A tyrosine on a β-strand, with leucine, valine and several charged side chains on the surrounding strands, marked the site on the target, a TF-B3 domain-containing protein from Dovyalis caffra. The sequence used may be just one domain of that protein.

Target sequence: MLVFSKELKDTDLRVRFSFPTSSLRHLDFGGNNFVDLYVKDSSDELRVIRCRKRDGEYDKPVLSKGWLQFVSDYNLRVADKVVLLREDDPHLGSQFRIEAKRKIILYGEETWGDVARDN

The binder was a nanobody (VHH) with this starting sequence: EVQLVESGGGQVETGGSLRLSCQASGSFFDDDSLAWFRQRPGKEREFVATIPGNGGGATYGSSVKGRFTISRDNAKSTVYLQMNSLKPEDTAVYYCYANVNGVQSWGQGTQVTVSS

Computed backbone of the complex, before any changes:
């Protein structure tokens, strides 16, 4: 199940990733300031990425702890796309996956390609 | 470095309860998260529950929500997993997990066996 697909802006790469408003239905803060997401990346590495509320009433939650390390490991750039998925299996439970995509030219056409881990 | 030691596993009948403990030592702080994973026979490790540090909300895997409760005692550097209404499909090795500054730590695991 798709949680979000977002093209990265400069601030997402330098400071914090603003969590898309339409995707907040997938999170339950339960009156707390943050939740930790346990996600598997395309290299099968398990990561912890924190989603935290900000102090402003109208401020979107952000990905914080763990996010910039993911950016660094995949050498993400402005206009790359990050896809967060949740797989719900009634027999296995739920599991998050995170993927990074980049525009490439394939047979003269622009398409989304996978980003490989840089380090 | 963080070292994690699980305890409290054992055998219990369907519908029963167990309480698992995970004691953390080393460079583990109050704002660091700790999670339980489990590995059922022939399956990959799967997320069970996590309790983040100060100000964070506990979250649960869909198969255990409403039956399992995770809690934390920072004075003892210990995280607990209260497992109620146990089912045979909860039979697994339960692992404690932490990721501190990008360094993953796993415990040795504790076996839980739920008999029908």
């Amino acid at each position: 199940m798709l949680v979000f697909s977002k093209e990265l802006k400069d601030t997402d790469l330098r400071v914090r990733f603003s969590f898309p408003t339409s995707s907040l239905r997938h999170l339950d803060f339960g009156g707390n300031n943050f939740v930790d997401l346990y996600v598997k990346d395309s290299s099968d590495e398990l990561r912890v990425i924190r989603c935290r509320k900000r102090d402003g009433e109208y401020d979107k939650p952000v990905l914080s702890k763990g996010w910039l390390q993911f950016v660094s490991d995949y050498n993400l750039r402005v206009a790359d796309k990050v896809v967060l998925l949740r797989e719900d299996d009634p027999h296995l439970g739920s599991q998050f996956r995170i993927e990074a995509k980049r525009k490439i030219i394939l047979y003269g056409e622009e398409t989304w390609g996978d980003v490989a881990r840089d380090n | 470095e963080v070292q994690l030691v699980e305890s409290g596993g054992g055998q219990v009948e369907t519908g029963g309860s167990l309480r698992l403990s995970c004691q953390a030592s080393g460079s583990f702080f109050d704002d660091d998260s700790l999670a339980w994973f489990r590995q059922r026979p022939g399956k990959e490790r799967e997320f069970v529950a996590t309790i983040p540090g100060n100000g964070g909300g506990a979250t649960y895997g869909s198969s255990v929500k409403g039956r399992f409760t995770i809690s934390r005692d920072n004075a003892k550097s210990t995280v607990y997993l209260q497992m109620n209404s146990l089912k045979p499909e909860d039979t697994a090795v339960y692992y404690c997990y932490a990721n501190v500054n990008g360094v993953q730590s796993w415990g040795q695991g504790t076996q839980v066996t739920v008999s029908s």

Every structure, and every gain, loss or lack of change described here, was calculated rather than measured. Residues are numbered sequentially along each chain, not by an antibody scheme.

At the start, the binder's Ala35, Phe37, Phe47, Thr50 and Tyr97 surrounded that tyrosine, target Tyr38. CDR1 faced target Asp36, Arg50 and Lys65, while CDR2 ran alongside target Asn33 to Asp36. All replacements were made in the binder, and each mutant was compared with its parent, the best design up to that point.

## Mutant 1: Asp32Gln + Asn54Tyr + Tyr97Trp

Asp32 in CDR1 formed a salt bridge with target Lys65, Asn54 in CDR2 grazed target Phe34, and Tyr97 in CDR3 lay against target Tyr38 and Leu46. Predicted binding was sharply reduced, and no reliable complex emerged. The lost charge or the larger rings could have been responsible. The starting design remained the parent.

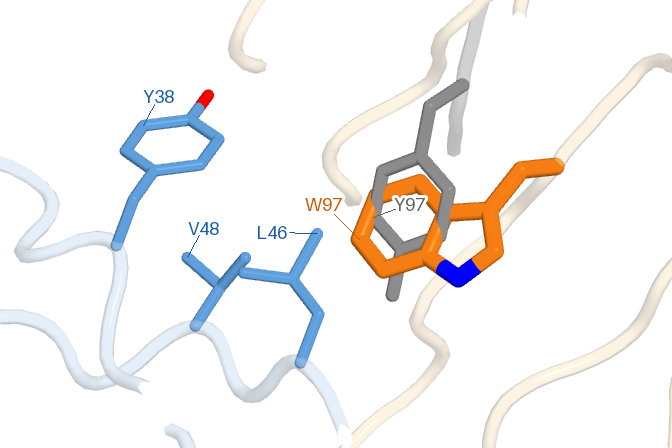
Tyr97Trp near target Tyr38, Leu46 and Val48, with the old side chain gray, the new one orange and target residues blue. Throughout, dashed lines are the polar contacts of just the one model drawn; the description keeps to bonds found in a majority of the models.

## Mutant 2: Gly55Ala + Gly57Arg + Tyr97Leu

The CDR2 glycines 55 and 57 made backbone-to-backbone hydrogen bonds with target Asn33 and Phe34, respectively, and Tyr97 spanned target Tyr38 and Leu46. The modelled interaction got weaker, so the parent was kept.

The binder shifted. Arg57 paired with target Asp28 and bonded to the backbone of target Gly30, which Ala55 brushed, while Leu97 kept Tyr38 but lost Leu46. Binder Ser33 lost target Arg50, binder Pro52 lost its packing, and binder Glu44 approached the like-charged target Asp44. The new salt bridge apparently could not offset these changes.

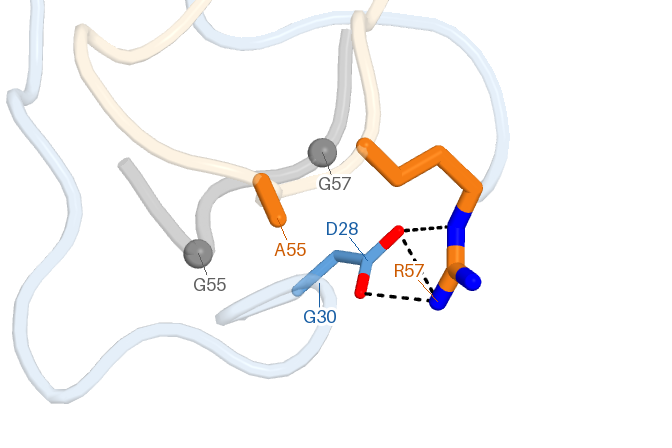
Gly57Arg and Gly55Ala with target Asp28 and Gly30, the old binder superimposed on the new pose.

## Mutant 3: Asn99Asp

Asn99 in CDR3 rested on target Val48. Its replacement was predicted to diminish binding and was dropped. Asp99 still touched Val48, and binder Gln104 gained a hydrogen bond to the backbone of target Leu46. The carboxylate formed no salt bridge here, and an unpaired charge beside a hydrophobic residue may have been costly.

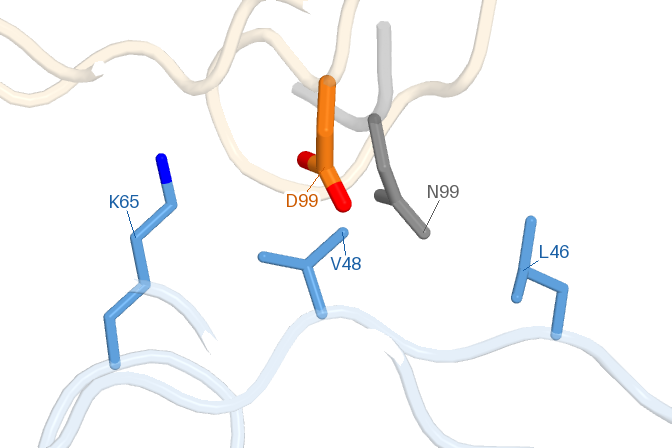
Asn99Asp with target Leu46, Val48 and Lys65.

## Mutant 4: Gly53Asn

Gly53 in CDR2 made only glancing contact with target Phe34. With asparagine there, predicted binding was reduced, and the parent stood.

Asn53 found no lasting partner, and binder Pro52 lost target Asp36. Elsewhere, the backbone of binder Asp31 bonded to target Lys65, and the binder's own Lys65 paired with target Asp28. These mixed contacts did not explain the result, though the loop may have needed glycine's flexibility.

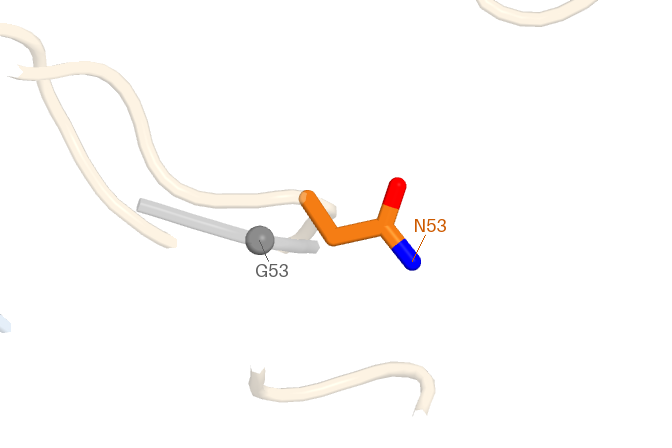
Gly53Asn, with no target residue near enough to be drawn.

## Mutant 5: Asp32Glu + Asn54Asp + Gln104Arg

Asp32 paired with target Lys65, Asn54 skimmed target Phe34, and Gln104 in CDR3 lightly touched target Glu45 and Leu46. The combination was predicted to impair binding severely and was discarded. The binder could not be placed with confidence, even with a negative charge retained at position 32, and the loss could not be traced to one replacement.

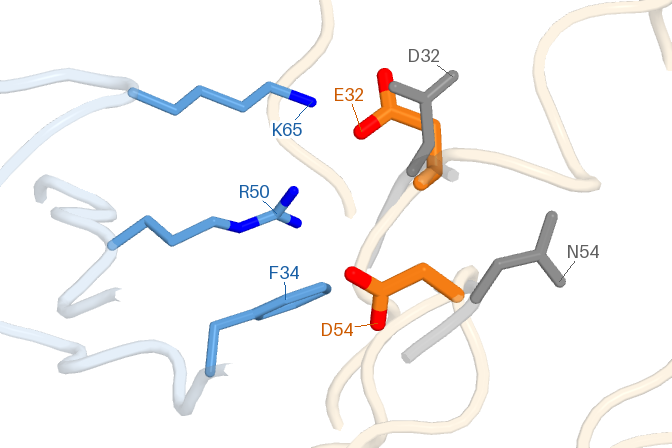
Asn54Asp and Asp32Glu with target Phe34, Arg50 and Lys65, the mutant overlaid on the earlier pose.

## Mutant 6: Tyr97Asp

The ring of Tyr97 leaned on target Tyr38 and Leu46. With aspartate in its place, the modelled interaction got much weaker, and the mutant was set aside without a dependable structure. A short, charged side chain probably suited this hydrophobic patch poorly, covering little of it and being costly to remove from water.

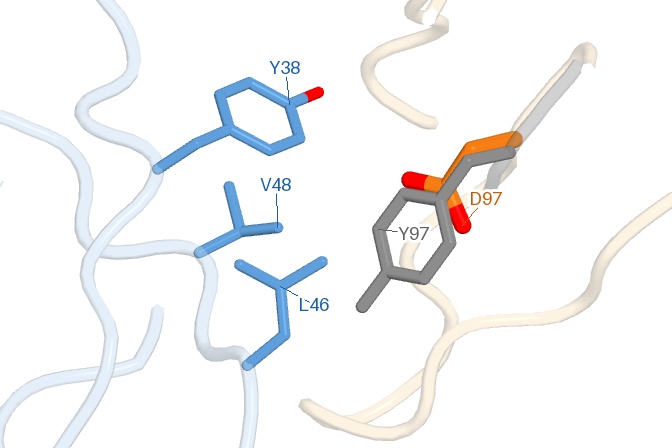
Tyr97Asp with target Tyr38, Leu46 and Val48, shown on the earlier pose.

## Mutant 7: Asp32Gly + Gly56Pro + Asn99Asp

Asp32 held target Lys65, Gly56 in CDR2 brushed target Asn32 and Phe34, and Asn99 touched target Val48. Predicted binding fell steeply, leaving the parent in place and the mutant's position uncertain. Asn99Asp had already been unfavorable alone, and removing a salt bridge or stiffening CDR2 with proline may have added to the cost.

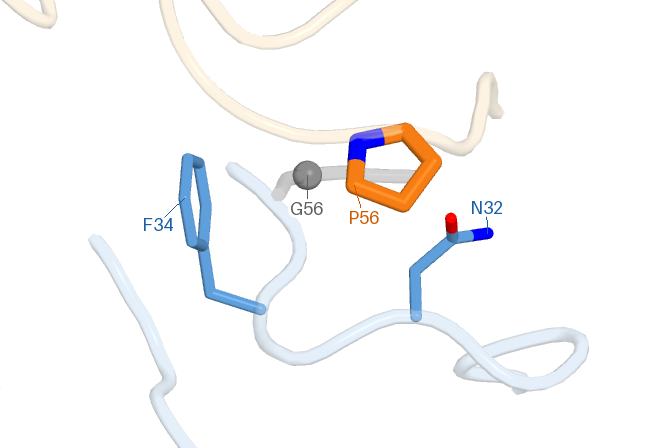
Gly56Pro with target Asn32 and Phe34, the mutant overlaid on the earlier pose.

## Mutant 8: Ser33Pro

Ser33 in CDR1 hydrogen-bonded to target Asp36 and Arg50. Proline was predicted to diminish binding greatly and was not kept. No trustworthy pose was found. A serine hydroxyl can both donate and accept hydrogen bonds, which suits oppositely charged neighbors, whereas proline's side chain can do neither and also restricts the backbone.

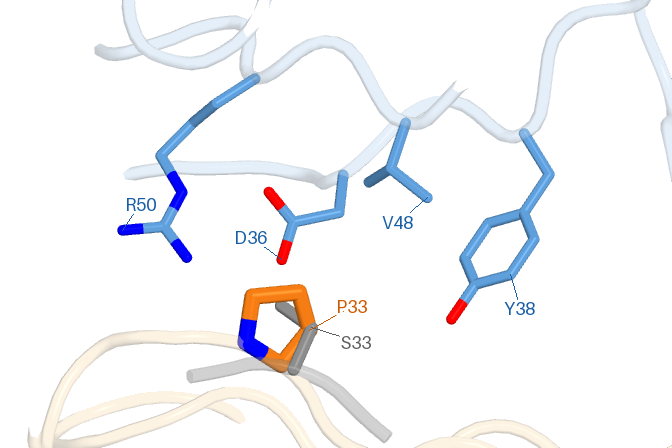
Ser33Pro with target Asp36, Tyr38, Val48 and Arg50.

## Mutant 9: Phe29Ser + Gly56Asn + Thr59Asn

Phe29 in CDR1 had no regular target partner. In CDR2, Gly56 grazed target Asn32 and Phe34, and Thr59 sat against target Val35. Predicted binding was improved, and this mutant became the parent.

Ser29 stayed clear of the target, the backbone of Asn56 bonded to target Asn32, and Asn59 bonded to the backbone of target Asp28. Binder Ser33 and the backbone of binder Asp31 also reached target Lys65. The backbone bonds of binder Gly55 and Gly57 disappeared, as did the contact between binder Pro52 and target Asp36. The new polar network probably outweighed these losses, though no replacement could be credited individually.

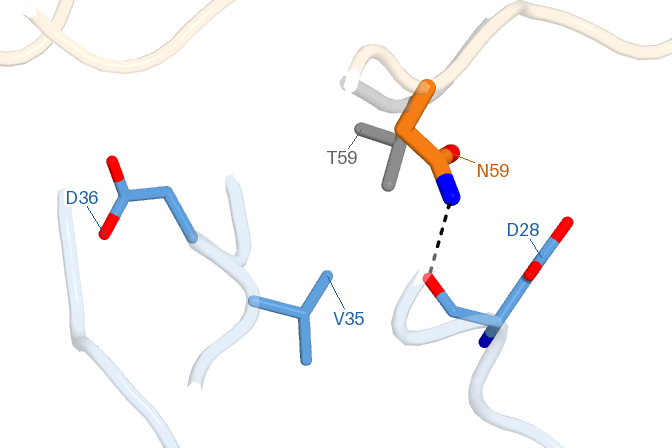
Thr59Asn with target Asp28, Val35 and Asp36.

## Mutant 10: Ser33Asp

In the new parent, Ser33 hydrogen-bonded to target Asp36 and Lys65. The modelled interaction got far weaker with aspartate, so serine stayed. The complex was too uncertain to read contacts from. Although a carboxylate might have attracted Lys65, it could not normally donate a hydrogen bond to Asp36 and would probably have repelled it.

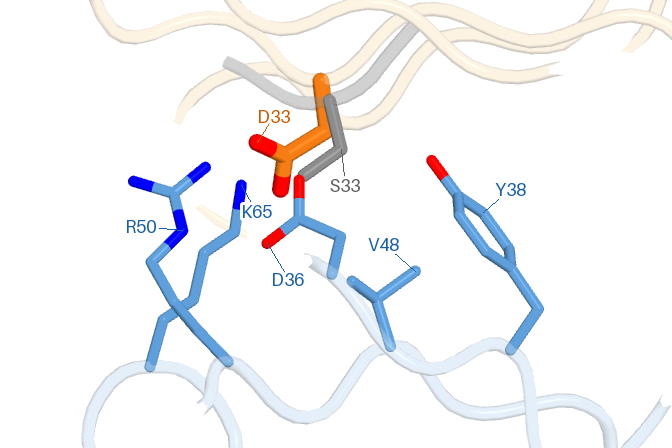
Ser33Asp with target Asp36, Tyr38, Val48, Arg50 and Lys65, shown on the earlier pose.

## Mutant 11: Ala35Asp + Pro52Gly + Tyr97Phe

Ala35 in CDR1 lay against target Tyr38, Pro52 against target Phe34, and Tyr97 against target Tyr38, Leu46 and Val48. Together the replacements were predicted to impair binding heavily, and none was adopted. No credible complex formed. A charge pressed against Tyr38 made Asp35 a plausible cause, but it was not tested alone.

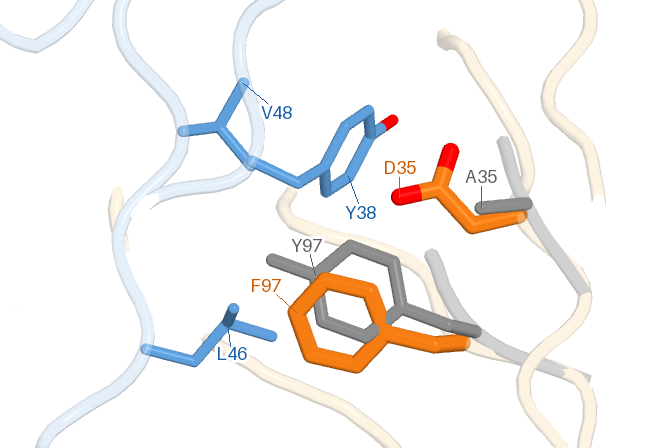
Tyr97Phe and Ala35Asp with target Tyr38, Leu46 and Val48, the mutant overlaid on the earlier pose.

## Mutant 12: Tyr97His + Asn99Asp + Val103Arg

In CDR3, Tyr97 covered target Tyr38, Leu46 and Val48, Asn99 touched Val48 and bonded through its backbone to target Lys65, and Val103 had no steady partner. This set was predicted to boost binding and was carried forward as the parent.

Asp99 kept the old contacts and added packing and a salt bridge with Lys65. His97 packed only against Leu46, Arg103 made no lasting contact, and binder Arg40 lost a hydrogen bond to target His91. Unlike in mutant 3, Asp99 had a charged partner, which may explain the different outcome, although the other replacements could have contributed.

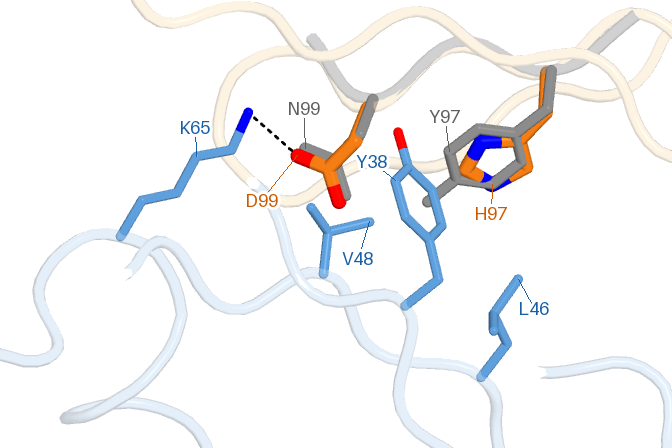
Tyr97His and Asn99Asp with target Tyr38, Leu46, Val48 and Lys65.

## Mutant 13: Pro52Gly

Pro52 in CDR2 rested on target Phe34. With glycine there, the modelled interaction got stronger, and the mutant became the next parent.

Gly52 only skimmed target Phe34 and Arg50, but binder Asn56 now lay against Phe34, and the backbone bond to target Asn32 passed from Asn56 to binder Gly57. Binder His97 loosened from target Leu46. Added flexibility probably let CDR2 settle differently. The result also suggested that mutant 11 had suffered from its other replacements, although its parent differed.

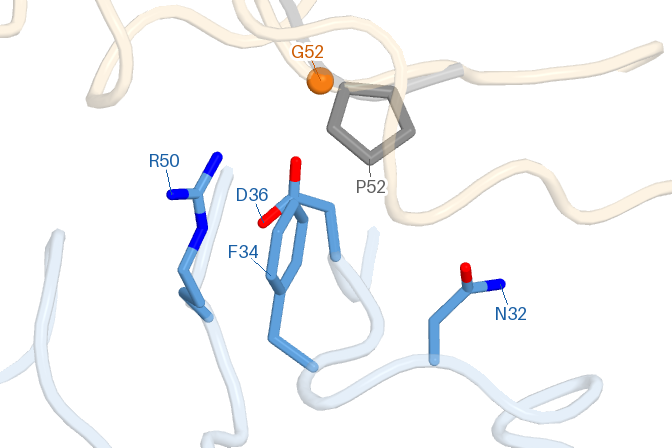
Pro52Gly with target Asn32, Phe34, Asp36 and Arg50.

## Mutant 14: Asp31Phe + Ser33Asn + Asp99Gly

All three positions met target Lys65: Asp31 through its backbone, Ser33 while also bonding to target Asp36 and Arg50, and Asp99 through contacts that included the salt bridge. Predicted binding was greatly reduced, and the parent was retained. The binder had no well-defined placement, perhaps because so much of the network around Lys65 was disturbed at once.

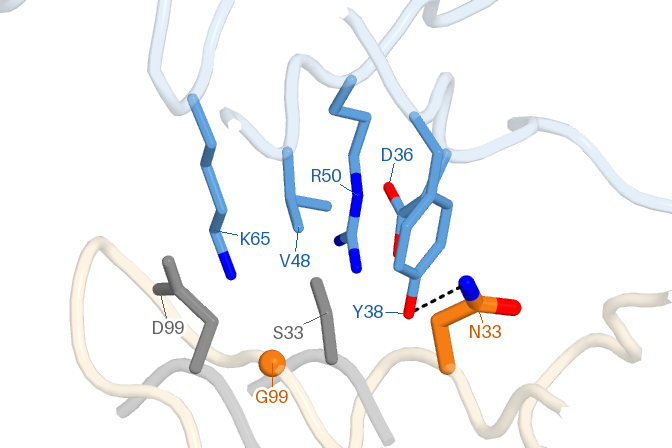
Ser33Asn and Asp99Gly with target Asp36, Tyr38, Val48, Arg50 and Lys65.

## Mutant 15: Asp30Leu + Ser33Arg + Leu34Ile

In CDR1, the backbone of Asp30 bonded to target Arg50, Ser33 linked target Asp36, Arg50 and Lys65, and Leu34 grazed target Tyr38. The mutant was predicted to diminish binding drastically and was dropped, with its pose unresolved. A long, positive side chain near Arg50 and Lys65 was a likely liability, though the other replacements may have shared the blame.

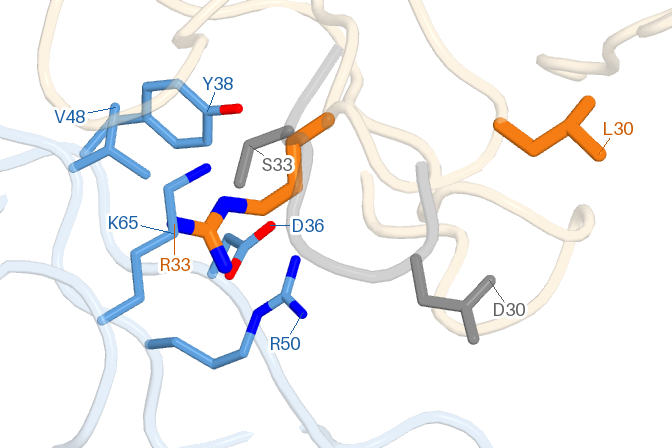
Ser33Arg and Asp30Leu with target Asp36, Tyr38, Val48, Arg50 and Lys65, shown on the earlier pose.

## Mutant 16: Thr50Lys + Asn56Tyr + Gln104Trp

Thr50 in CDR2 both touched and hydrogen-bonded to target Tyr38, Asn56 lay on target Phe34, and Gln104 bonded to the backbone of target Leu46. The modelled interaction got much weaker, so the parent was unchanged. No convincing arrangement was obtained. Each new side chain was larger than the old one, making crowding a possible cause.

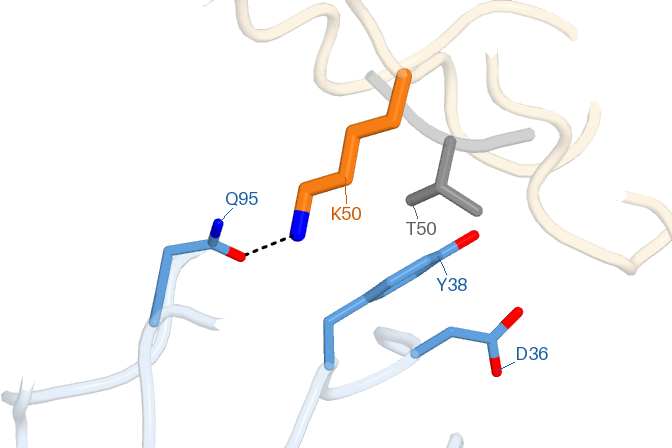
Thr50Lys with target Asp36, Tyr38 and Gln95.

## Mutant 17: Asp32Ser + Thr50Asn + His97Lys

The backbone of Asp32 bonded to target Arg50, Thr50 held target Tyr38, and His97 lightly touched target Tyr38, Leu46 and Val48. These replacements were predicted to impair binding strongly and were not kept.

The binder moved, its Phe37 and Phe47 meeting target Pro90, Leu92 and Gly93. Asn50 still touched Tyr38 but bonded to the Gly93 backbone instead, Lys97 only grazed Leu46, and Ser32 had no stable partner. Binder Ser33, although unaltered, lost target Asp36, Arg50 and Lys65, which probably accounted for much of the decline.

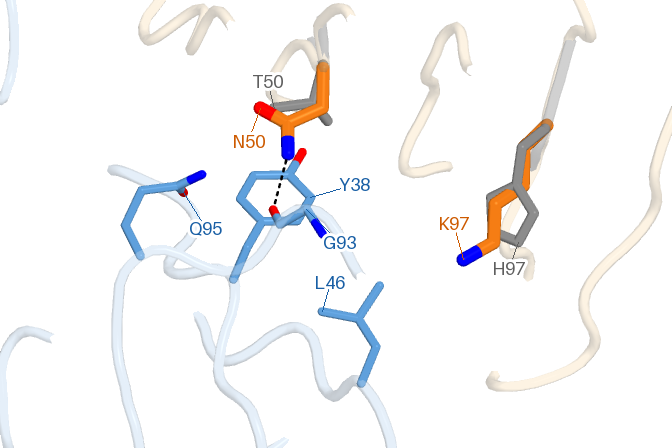
Thr50Asn and His97Lys with target Tyr38, Leu46, Gly93 and Gln95, the old binder superimposed on the new pose.

## The best design and what the target favored

Mutant 13 was the best design, carrying Phe29Ser + Pro52Gly + Gly56Asn + Thr59Asn + Tyr97His + Asn99Asp + Val103Arg. Its interface was modelled with confidence, and its predicted binding was much improved over the start.

Final sequence: EVQLVESGGGQVETGGSLRLSCQASGSFSDDDSLAWFRQRPGKEREFVATIGGNGNGANYGSSVKGRFTISRDNAKSTVYLQMNSLKPEDTAVYYCHADVNGRQSWGQGTQVTVSS

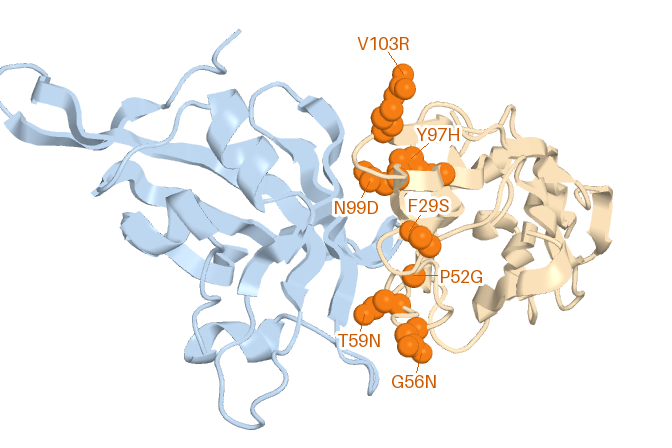
The final complex, with the target pale blue, the binder pale orange and side chains that differ from the start as orange spheres.

The predictions favored uncharged packing around target Tyr38 and Leu46, supplied by binder Ala35, Phe37, Phe47, Thr50 and Trp106, with Thr50 also hydrogen-bonding to Tyr38. Position 97 accepted tyrosine or, in combination, histidine. At target Asp36, Arg50 and Lys65, they favored a small, neutral hydroxyl at binder position 33, supported by backbone bonds from residues 30 to 32. Aspartate at 99 appeared in a favored design only when paired with target Lys65. In CDR2, they favored glycine at 52 and 53, with Asn56 on target Phe34 and Asn59 reaching target Asp28 and Val35.

The clearest things to avoid were proline or aspartate at binder position 33 and aspartate at 97, each predicted to be very harmful alone. Replacing binder Asp32 or Thr50, or putting a charge at 35, also accompanied large predicted losses, though only alongside other replacements.